# Side-chain review of a nanobody against holo-[acyl-carrier-protein] synthase

The target was holo-[acyl-carrier-protein] synthase from a Deltaproteobacteria bacterium, possibly a single domain of it: MTKRIRKLVKRWGDKFLRRVFTPNERKELKTSLYPYESLAGKFAAKEAFLKALGKGLFEIPFLEIEVLREEKGKPFISLYGKAKQMVQEINIKNIHLSISHDGGIAVAFVILEVSDEACYPRRNERT

The starting binder was a nanobody (VHH): QVQLVESGGGLVQPGRSLRLSCAASGYNFDDRDLAWYRQAPGKQRELVASILFPGITYYADSVKGRFTISRDNGKNTVYLQMNSLKPEDTAVYYCNVDANSYWGQGTQVTVSS

Here is the predicted structure of the unmutated complex.
């Protein structure tokens, strides 16, 4: 993941960063000792979120899925636009995120906690 | 005026391969998100594979490991290589750019013994 992110930044520069990462994500990067690993972790988190929703990487823009860290270092996801609407429609109570880095590999794990009233996937259209 | 033209479909036996192509006229694919969808009779159109601007690919679980999406920006073309075809892959296949609402006529893929 980190090697791939380095190649993308080298090839596309700011175009890649601005297309995929929000201003706040890029600002958080400025204080990182390992900027490419930080980017790889954020990217992996976005992919994991989309997979947890069962959505393709084409239908929801990456800029609507924001991955930041609290002061204590805990990662979290903020949602906007279509991503926010989707979570609200299926009554997601909480989003749990974990990011691990080891040896140039970034792994993200996302759990979507659904409200008890919406435990069953039910009124969702199969479009 | 943008025009998307899908090609490469046909009738094939199970286990065979096809390569679909989608070309655009009057439009540049370079930094765009590209995708292949398919629609079987009586079903909704579904996302099969996508290749996003930075080269990130996605595949539906039903085709993962068998299908490969690729792009050639020099030819302004997106491809779908379909290996180990199954009867369940029978559908009209469409390409799409940046998730817009415009659709061409598509290309028919029929997998039958």
């Amino acid at each position: 993941m980190t090697k791939r992110i380095r190649k993308l930044v080298k090839r596309w520069g700011d175009k890649f960063l601005r297309r995929v990462f929000t201003p706040n994500e890029r600002k958080e990067l400025k204080t990182s000792l390992y900027p490419y690993e930080s980017l790889a972790g954020k990217f992996a988190a976005k992919e994991a979120f989309l997979k947890a929703l069962g959505k393709g990487l084409f239908e929801i823009p990456f800029l609507e899925i924001e991955v930041l860290r609290e002061e204590k270092g805990k990662p979290f996801i903020s949602l906007y636009g279509k991503a926010k609407q989707m979570v609200q429609e299926i009554n997601i109570k909480n989003i749990h995120l974990s990011i691990s880095h080891d040896g140039g590999i970034a792994v993200a794990f996302v759990i979507l906690e659904v409200s008890d009233e919406a435990c069953y996937p039910r009124r969702n259209e199969r479009t | 005026q943008v025009q998307l033209v899908e090609s490469g479909g046909g009738l094939v036996q199970p286990g065979r391969s096809l390569r679909l192509s989608c070309a655009a006229s009057g439009y540049n694919f370079d930094d765009r998100d590209l995708a292949w969808y398919r629609q079987a009779p009586g079903k909704q159109r579904e996302l099969v594979a996508s290749i996003l601007f930075p080269g990130i690919t996605y595949y539906a679980d039903s085709v993962k490991g068998r299908f490969t999406i690729s792009r050639d920006n020099g030819k302004n073309t997106v491809y779908l290589q379909m290996n180990s075809l199954k009867p369940e892959d029978t559908a009209v296949y469409y390409c799409n750019v940046d998730a817009n609402s415009y659709w061409g006529q598509g290309t028919q893929v029929t997998v039958s013994s």

The target site had a helical part and a loop part. The helices presented hydrophobic Leu8, Trp12, Phe16, Val20, Phe43 and Phe62 alongside basic Arg4, Lys15 and Arg19. The loop comprised Lys55, Gly56, Leu57, Phe58 and Glu59.

All structures and binding effects described here were computed, and none was measured. Residues are numbered sequentially along each chain, with no antibody scheme. Each candidate added one mutation to the parent sequence, meaning the best design up to that point, and was compared with it. The starting nanobody could not be placed reliably on the target.

## 1. Asn96Tyr

Asn96Tyr, in CDR3, lowered predicted affinity and was set aside. Neither the parent sequence nor the candidate had a dependable binding geometry, so contacts could not explain the difference.

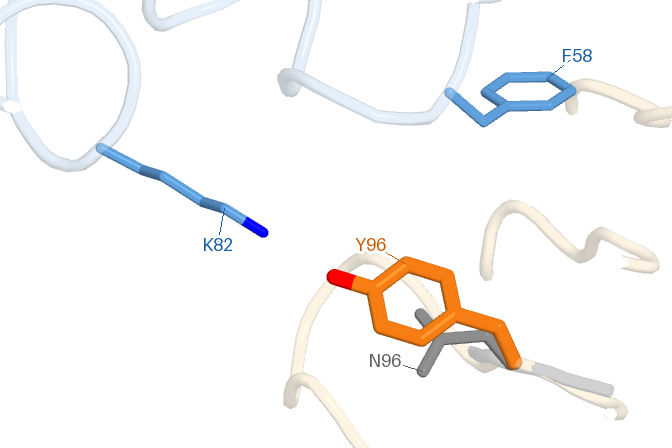
Asn96Tyr with target Phe58 and Lys82, the old binder overlaid on the new pose, showing the old side chain in gray, the new in orange and target residues in blue. These views use one predicted model apiece and draw its polar contacts as dashes; a bond that most other predictions lack is treated as absent in the text.

## 2. Leu34Phe

With Leu34Phe in CDR1, computed binding went up sharply, and this candidate became the parent sequence. The nanobody now took a defined position, although Phe34 only grazed target Phe58. So little contact suggested an indirect effect, perhaps with the larger ring supporting the nanobody's own binding surface.

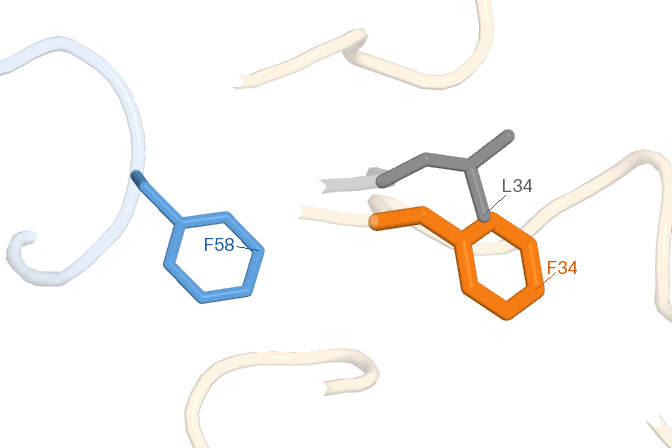
Leu34Phe beside target Phe58.

## 3. Phe53Ile

The CDR2 mutation Phe53Ile was disfavored by the calculation. Phe53 had rested against target Trp12, Lys15 and Arg19, whereas isoleucine lost Trp12 and only brushed the basic residues. Binder Ile56 also lost contact with target Leu8. A shorter, branched side chain probably could not replace a flat ring across this helical surface.

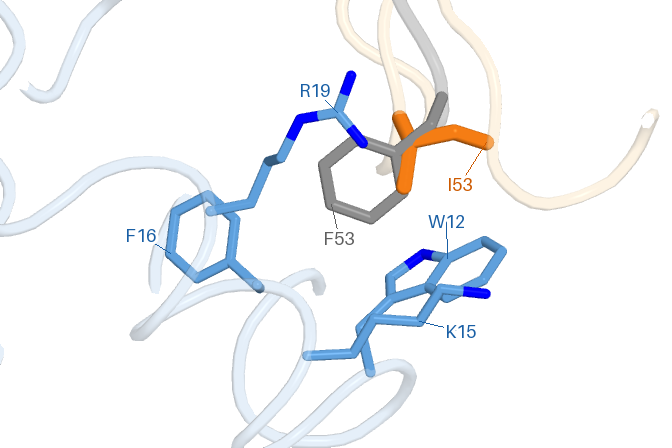
Phe53Ile with target Trp12, Lys15, Phe16 and Arg19.

## 4. Asp98Val

Asp98Val, in CDR3, was expected to reduce affinity greatly. Asp98 had made only marginal contact with target Phe58, yet with valine the complex could no longer be modelled with confidence. The lost contact hardly explained this; the aspartate may have helped shape CDR3.

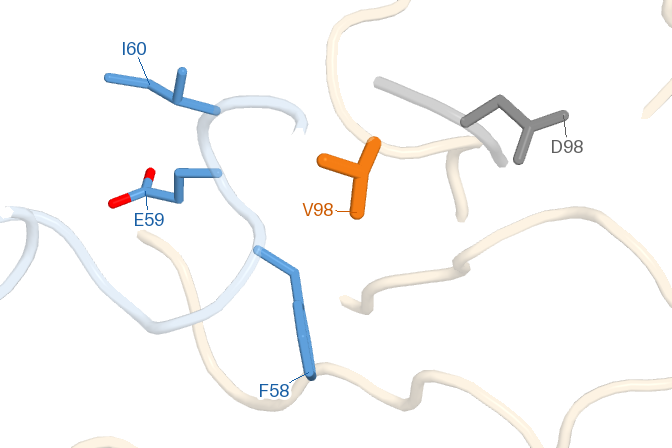
Asp98Val with target Phe58, Glu59 and Ile60.

## 5. Pro54Phe

Predicted affinity was higher with Pro54Phe in CDR2, and the mutation was carried forward. Proline had contacted target Trp12 and Phe16. Phenylalanine kept both and extended to Leu8 and Val20, apparently filling more of the hydrophobic patch on the target's helices.

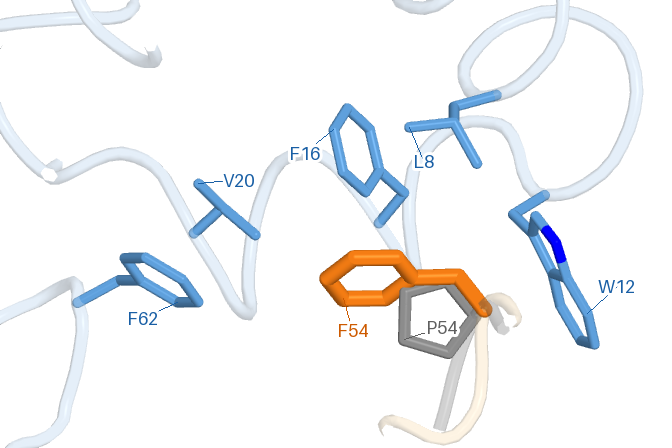
Pro54Phe among target Leu8, Trp12, Phe16, Val20 and Phe62.

## 6. Phe54Met

Phe54Met left computed binding essentially unchanged, and the parent sequence kept phenylalanine. Methionine still lay against target Leu8, Trp12 and Phe16 but no longer reached Val20. This suggested that hydrophobic bulk mattered more here than aromaticity or the Val20 contact itself.

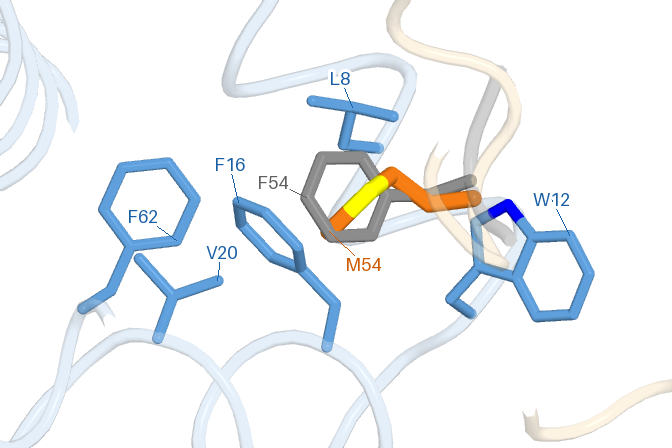
Phe54Met among target Leu8, Trp12, Phe16, Val20 and Phe62.

## 7. Phe53Glu

The Phe53Glu candidate was predicted to bind worse. Glutamate replaced the ring's packing against target Trp12, Lys15 and Arg19 with salt bridges to Lys15 and Arg19. Neighboring binder Phe54 left target Leu8 and Val20 and picked up Lys15, while binder Leu47 and Leu52 gained contact with target Phe58. Charge pairing carries a desolvation cost, and here it seemingly did not repay the lost hydrophobic packing.

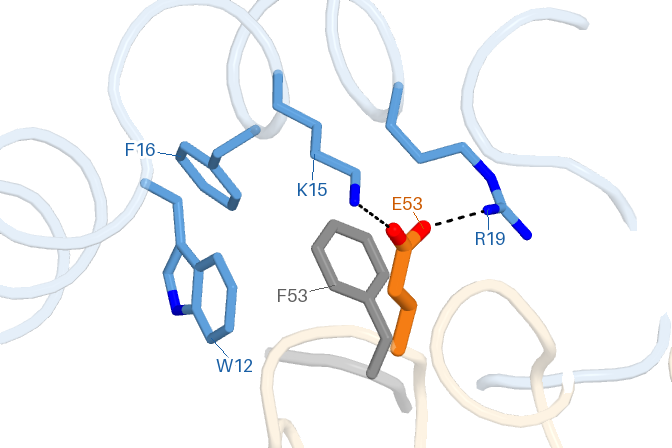
Phe53Glu with target Trp12, Lys15, Phe16 and Arg19.

## 8. Ala99Val

Computed binding went down with Ala99Val in CDR3. Valine retained alanine's contact with target Phe58 and added Glu59. However, binder framework residue Tyr37 lost its hydrogen bond to that glutamate, and binder Leu52 separated from target Leu57. The branched side chain may have nudged the target loop away from its other partners.

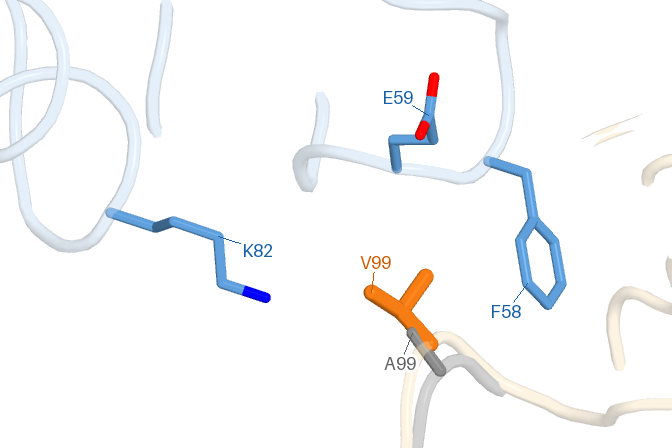
Ala99Val with target Phe58, Glu59 and Lys82.

## 9. Asp31Tyr

Asp31Tyr, in CDR1, was expected to enhance affinity and joined the parent sequence. Aspartate's salt bridge to target Lys15 gave way to tyrosine packing against Trp12 and Lys15, while the backbone hydrogen bond from position 31 to target Arg19 persisted. As at binder position 53, covering the tryptophan and the lysine's hydrocarbon stem appeared more valuable than pairing charges.

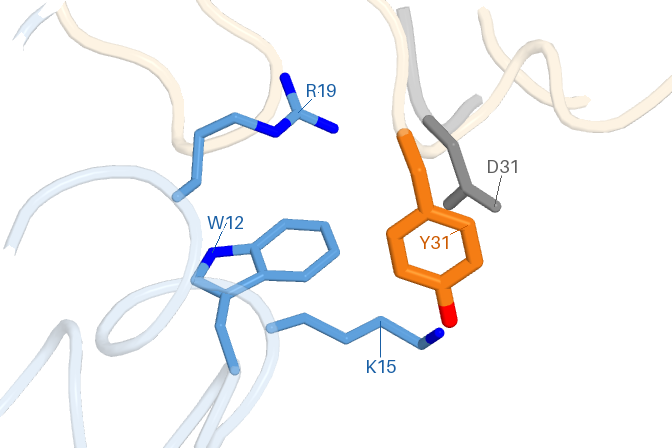
Asp31Tyr with target Trp12, Lys15 and Arg19.

## 10. Tyr58Ser

Predicted affinity was lower for Tyr58Ser in the binder's CDR2. Tyrosine had covered target Gly56 and Leu57, but serine made no lasting contact. Hydrogen bonds from binder Tyr37 to target Glu59 and from binder Ser50 to the target Leu57 backbone disappeared, as did contact between binder Ile56 and target Arg4. Binder Leu47 gained target Glu59, but the ring had probably helped to seat the whole loop.

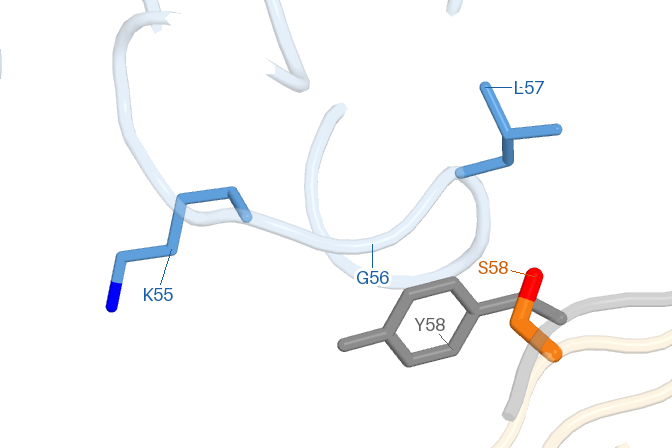
Tyr58Ser beside target Lys55, Gly56 and Leu57.

## 11. Asn96Tyr

Asn96Tyr, now made in the updated parent sequence, was strongly disfavored by the calculation. Both side chains contacted target Phe58, and binder Asp98 now leaned on it too. Binder Tyr37, though, lost its Phe58 packing and its hydrogen bond to target Glu59, and binder Ser50 lost its bond to the target Leu57 backbone. The added bulk likely crowded the space that received Phe58.

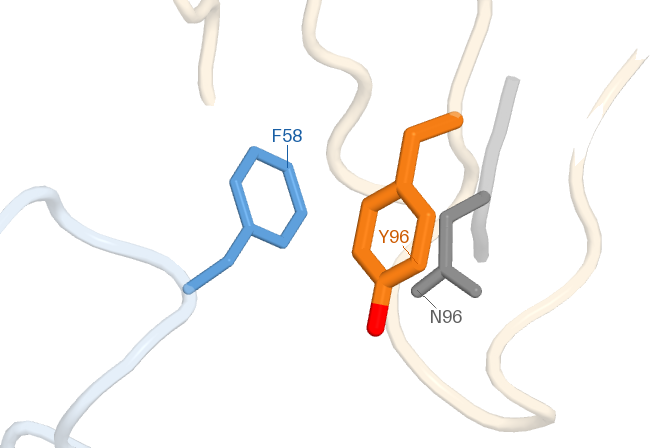
Asn96Tyr beside target Phe58.

## 12. Phe34Gln

Computed binding went down steeply with Phe34Gln. Glutamine, like phenylalanine, only skimmed target Phe58. Target Glu59 lost its hydrogen bond from binder Tyr37 and gained contact with binder Leu47. Direct contacts did not account for so large an effect, which again pointed to a structural role for the ring.

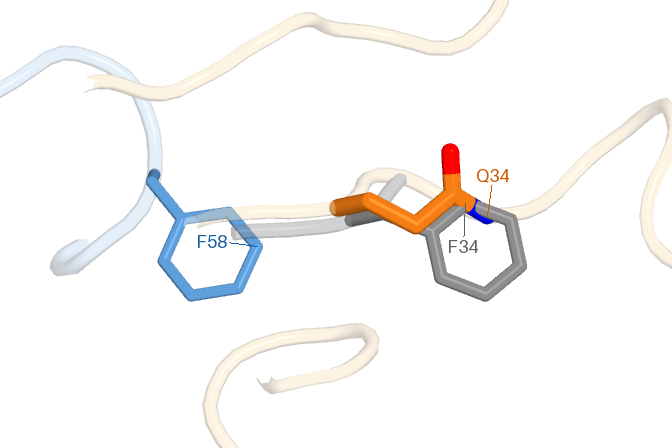
Phe34Gln beside target Phe58.

## 13. Tyr58Trp

The Tyr58Trp candidate was predicted to bind better and became the parent sequence. Tryptophan lay over target Gly56 and Leu57 as tyrosine had, and binder Leu47 gained contact with target Phe58. Glycine leaves the backbone exposed, so the broader indole plausibly covered this stretch more fully.

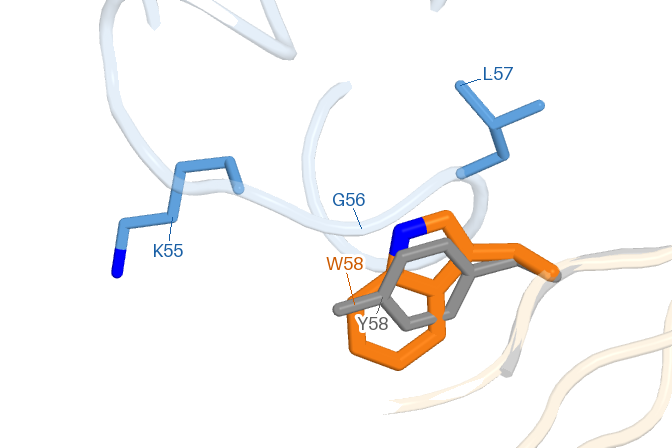
Tyr58Trp beside target Lys55, Gly56 and Leu57.

## 14. Ile56Tyr

Ile56Tyr, in CDR2, was expected to reduce affinity. Tyrosine kept isoleucine's contacts with target Arg4 and Phe43, reached Leu57 and Glu47, and hydrogen-bonded to the latter. Binder Leu47 and Phe54 gained target Gly56 and Phe43, respectively, while binder Leu52 lost target Leu57. These mostly added contacts did not readily explain the result, although displacing Leu52 may have been costly.

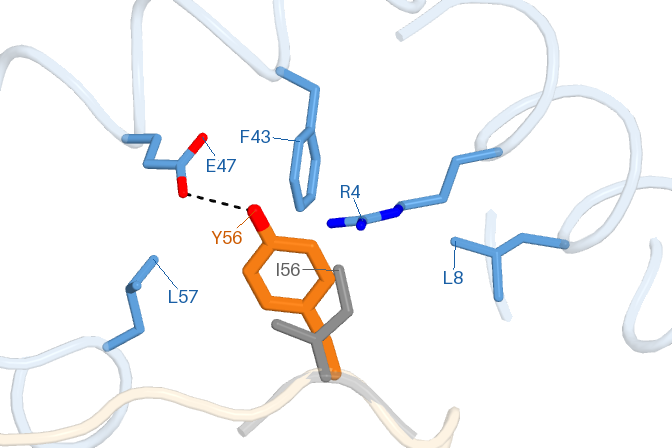
Ile56Tyr with target Arg4, Leu8, Phe43, Glu47 and Leu57.

## 15. Ala35Leu

Predicted affinity was much lower with Ala35Leu in CDR1. Alanine had sat against target Phe58, and with leucine no reliable arrangement of the complex emerged. The larger side chain probably took up room that the target's ring needed.

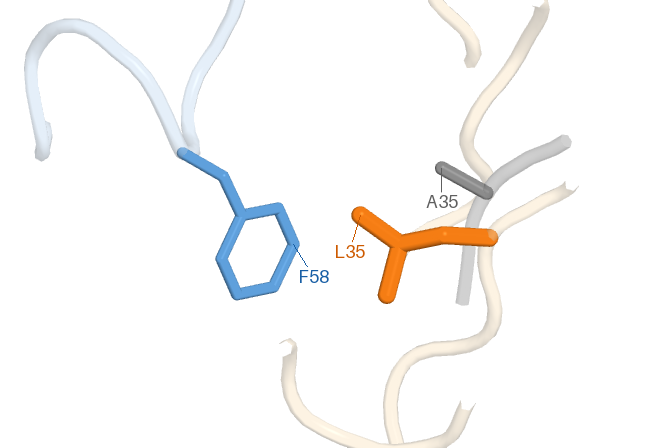
Ala35Leu beside target Phe58.

## 16. Ala99Thr

Ala99Thr was disfavored by the calculation. Threonine exchanged alanine's packing against target Phe58 for a hydrogen bond to that residue's backbone. Binder Leu47 gained target Gly56 and Glu59, but binder Tyr37 lost both packing and hydrogen bonding with Glu59, and binder Leu52 lost target Leu57. The resemblance to valine suggested that a branched side chain fitted poorly here, whatever its polarity.

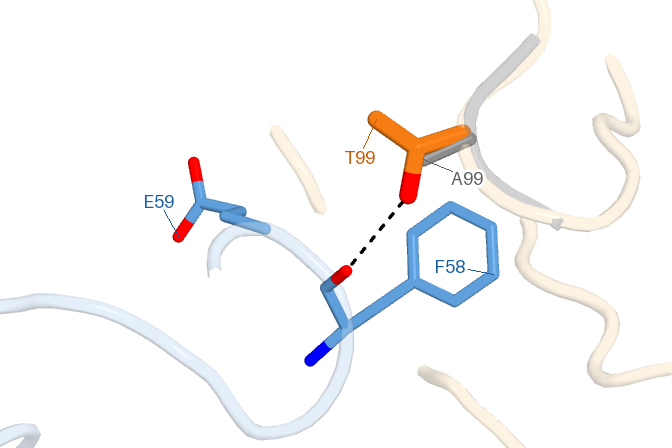
Ala99Thr with target Phe58 and Glu59.

## 17. Phe53Tyr

The Phe53Tyr candidate was predicted to bind far worse. The ring stayed against target Trp12 and Arg19, but packing with Lys15 became a hydrogen bond to its backbone. Binder Tyr31 lost its backbone bond to target Arg19 and binder Leu52 lost target Leu57, while binder Leu47 gained target Glu59. Accommodating the hydroxyl may have shifted the nanobody enough to disturb both parts of the site.

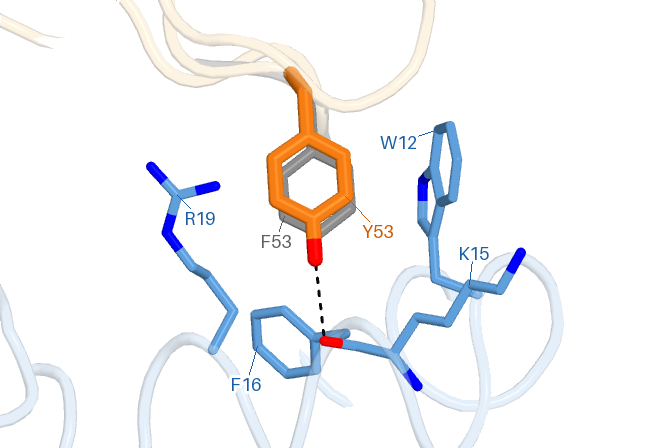
Phe53Tyr with target Trp12, Lys15, Phe16 and Arg19.

## 18. Asn96Gly

Asn96Gly was expected to reduce affinity substantially. Glycine kept only a trace of asparagine's contact with target Phe58, and binder Ala99 lost that ring too. Binder Tyr37 gave up its packing and hydrogen bond with target Glu59, while binder Leu47 gained target Gly56 and Glu59. Together with the tyrosine result, this implied that position 96 needed an intermediate size.

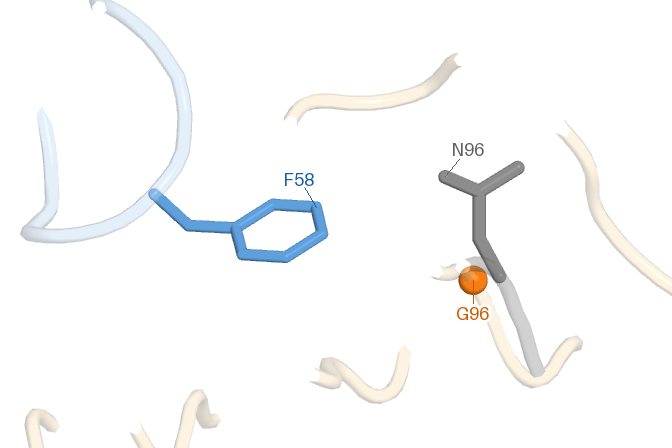
Asn96Gly beside target Phe58.

## 19. Phe54Pro

With Phe54Pro, a return to the starting residue, computed binding went down. Proline contacted target Leu8, Trp12 and Phe16 but not Val20. Binder Tyr31 came away from target Trp12 and Lys15, and binder Tyr37 stopped packing against target Glu59, although binder Leu47 and Leu52 gained target Gly56 and Phe58, respectively. Methionine had lost Val20 without penalty, so proline's smaller size or constrained backbone was the likelier cause.

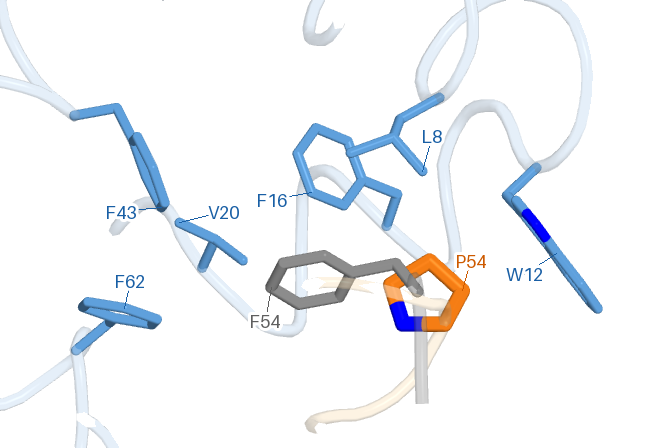
Phe54Pro among target Leu8, Trp12, Phe16, Val20, Phe43 and Phe62.

## The resulting design and what the target wants

The best design overall was candidate 13, carrying Asp31Tyr/Leu34Phe/Pro54Phe/Tyr58Trp: QVQLVESGGGLVQPGRSLRLSCAASGYNFDYRDFAWYRQAPGKQRELVASILFFGITWYADSVKGRFTISRDNGKNTVYLQMNSLKPEDTAVYYCNVDANSYWGQGTQVTVSS

Its predicted affinity was far higher than that of the starting nanobody, and its interface was modelled with confidence.

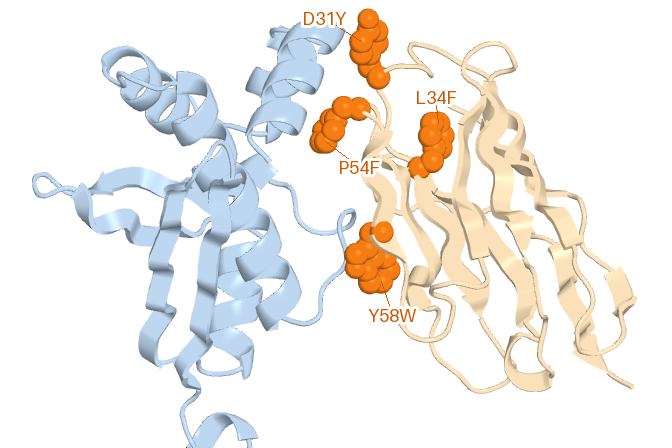
The final complex, with the target in pale blue, the binder in pale orange and the Asp31Tyr/Leu34Phe/Pro54Phe/Tyr58Trp side chains as orange spheres.

On the target's helices, the predictions favored hydrophobic coverage. Binder Tyr31 and Phe53 covered target Trp12 and Lys15, and both did better than acidic residues that formed salt bridges. Position 53 was exacting, rejecting even tyrosine, whereas position 54 accepted phenylalanine or methionine, and position 56 preferred isoleucine to tyrosine. Binder Asp33 did form a salt bridge with target Arg19, but its contribution was never tested.

At the target's loop, the predictions favored a close fit around Phe58, which was surrounded by binder Asp33, Ala35, Tyr37, Leu47, Ser50, Asn96 and Ala99. Alanine was preferred at positions 35 and 99, mid-sized asparagine at 96, and a broad aromatic ring at binder position 58 over target Gly56 and Leu57. Binder Phe34 and Asp98 also appeared worth keeping despite their minimal target contact.

The predictions argued against crowding or hollowing out the space around target Phe58, and against trading packing for new polar bonds. Loss of the hydrogen bond from binder Tyr37 to target Glu59, or of the contact between binder Leu52 and target Leu57, was a recurring warning sign of lower predicted affinity.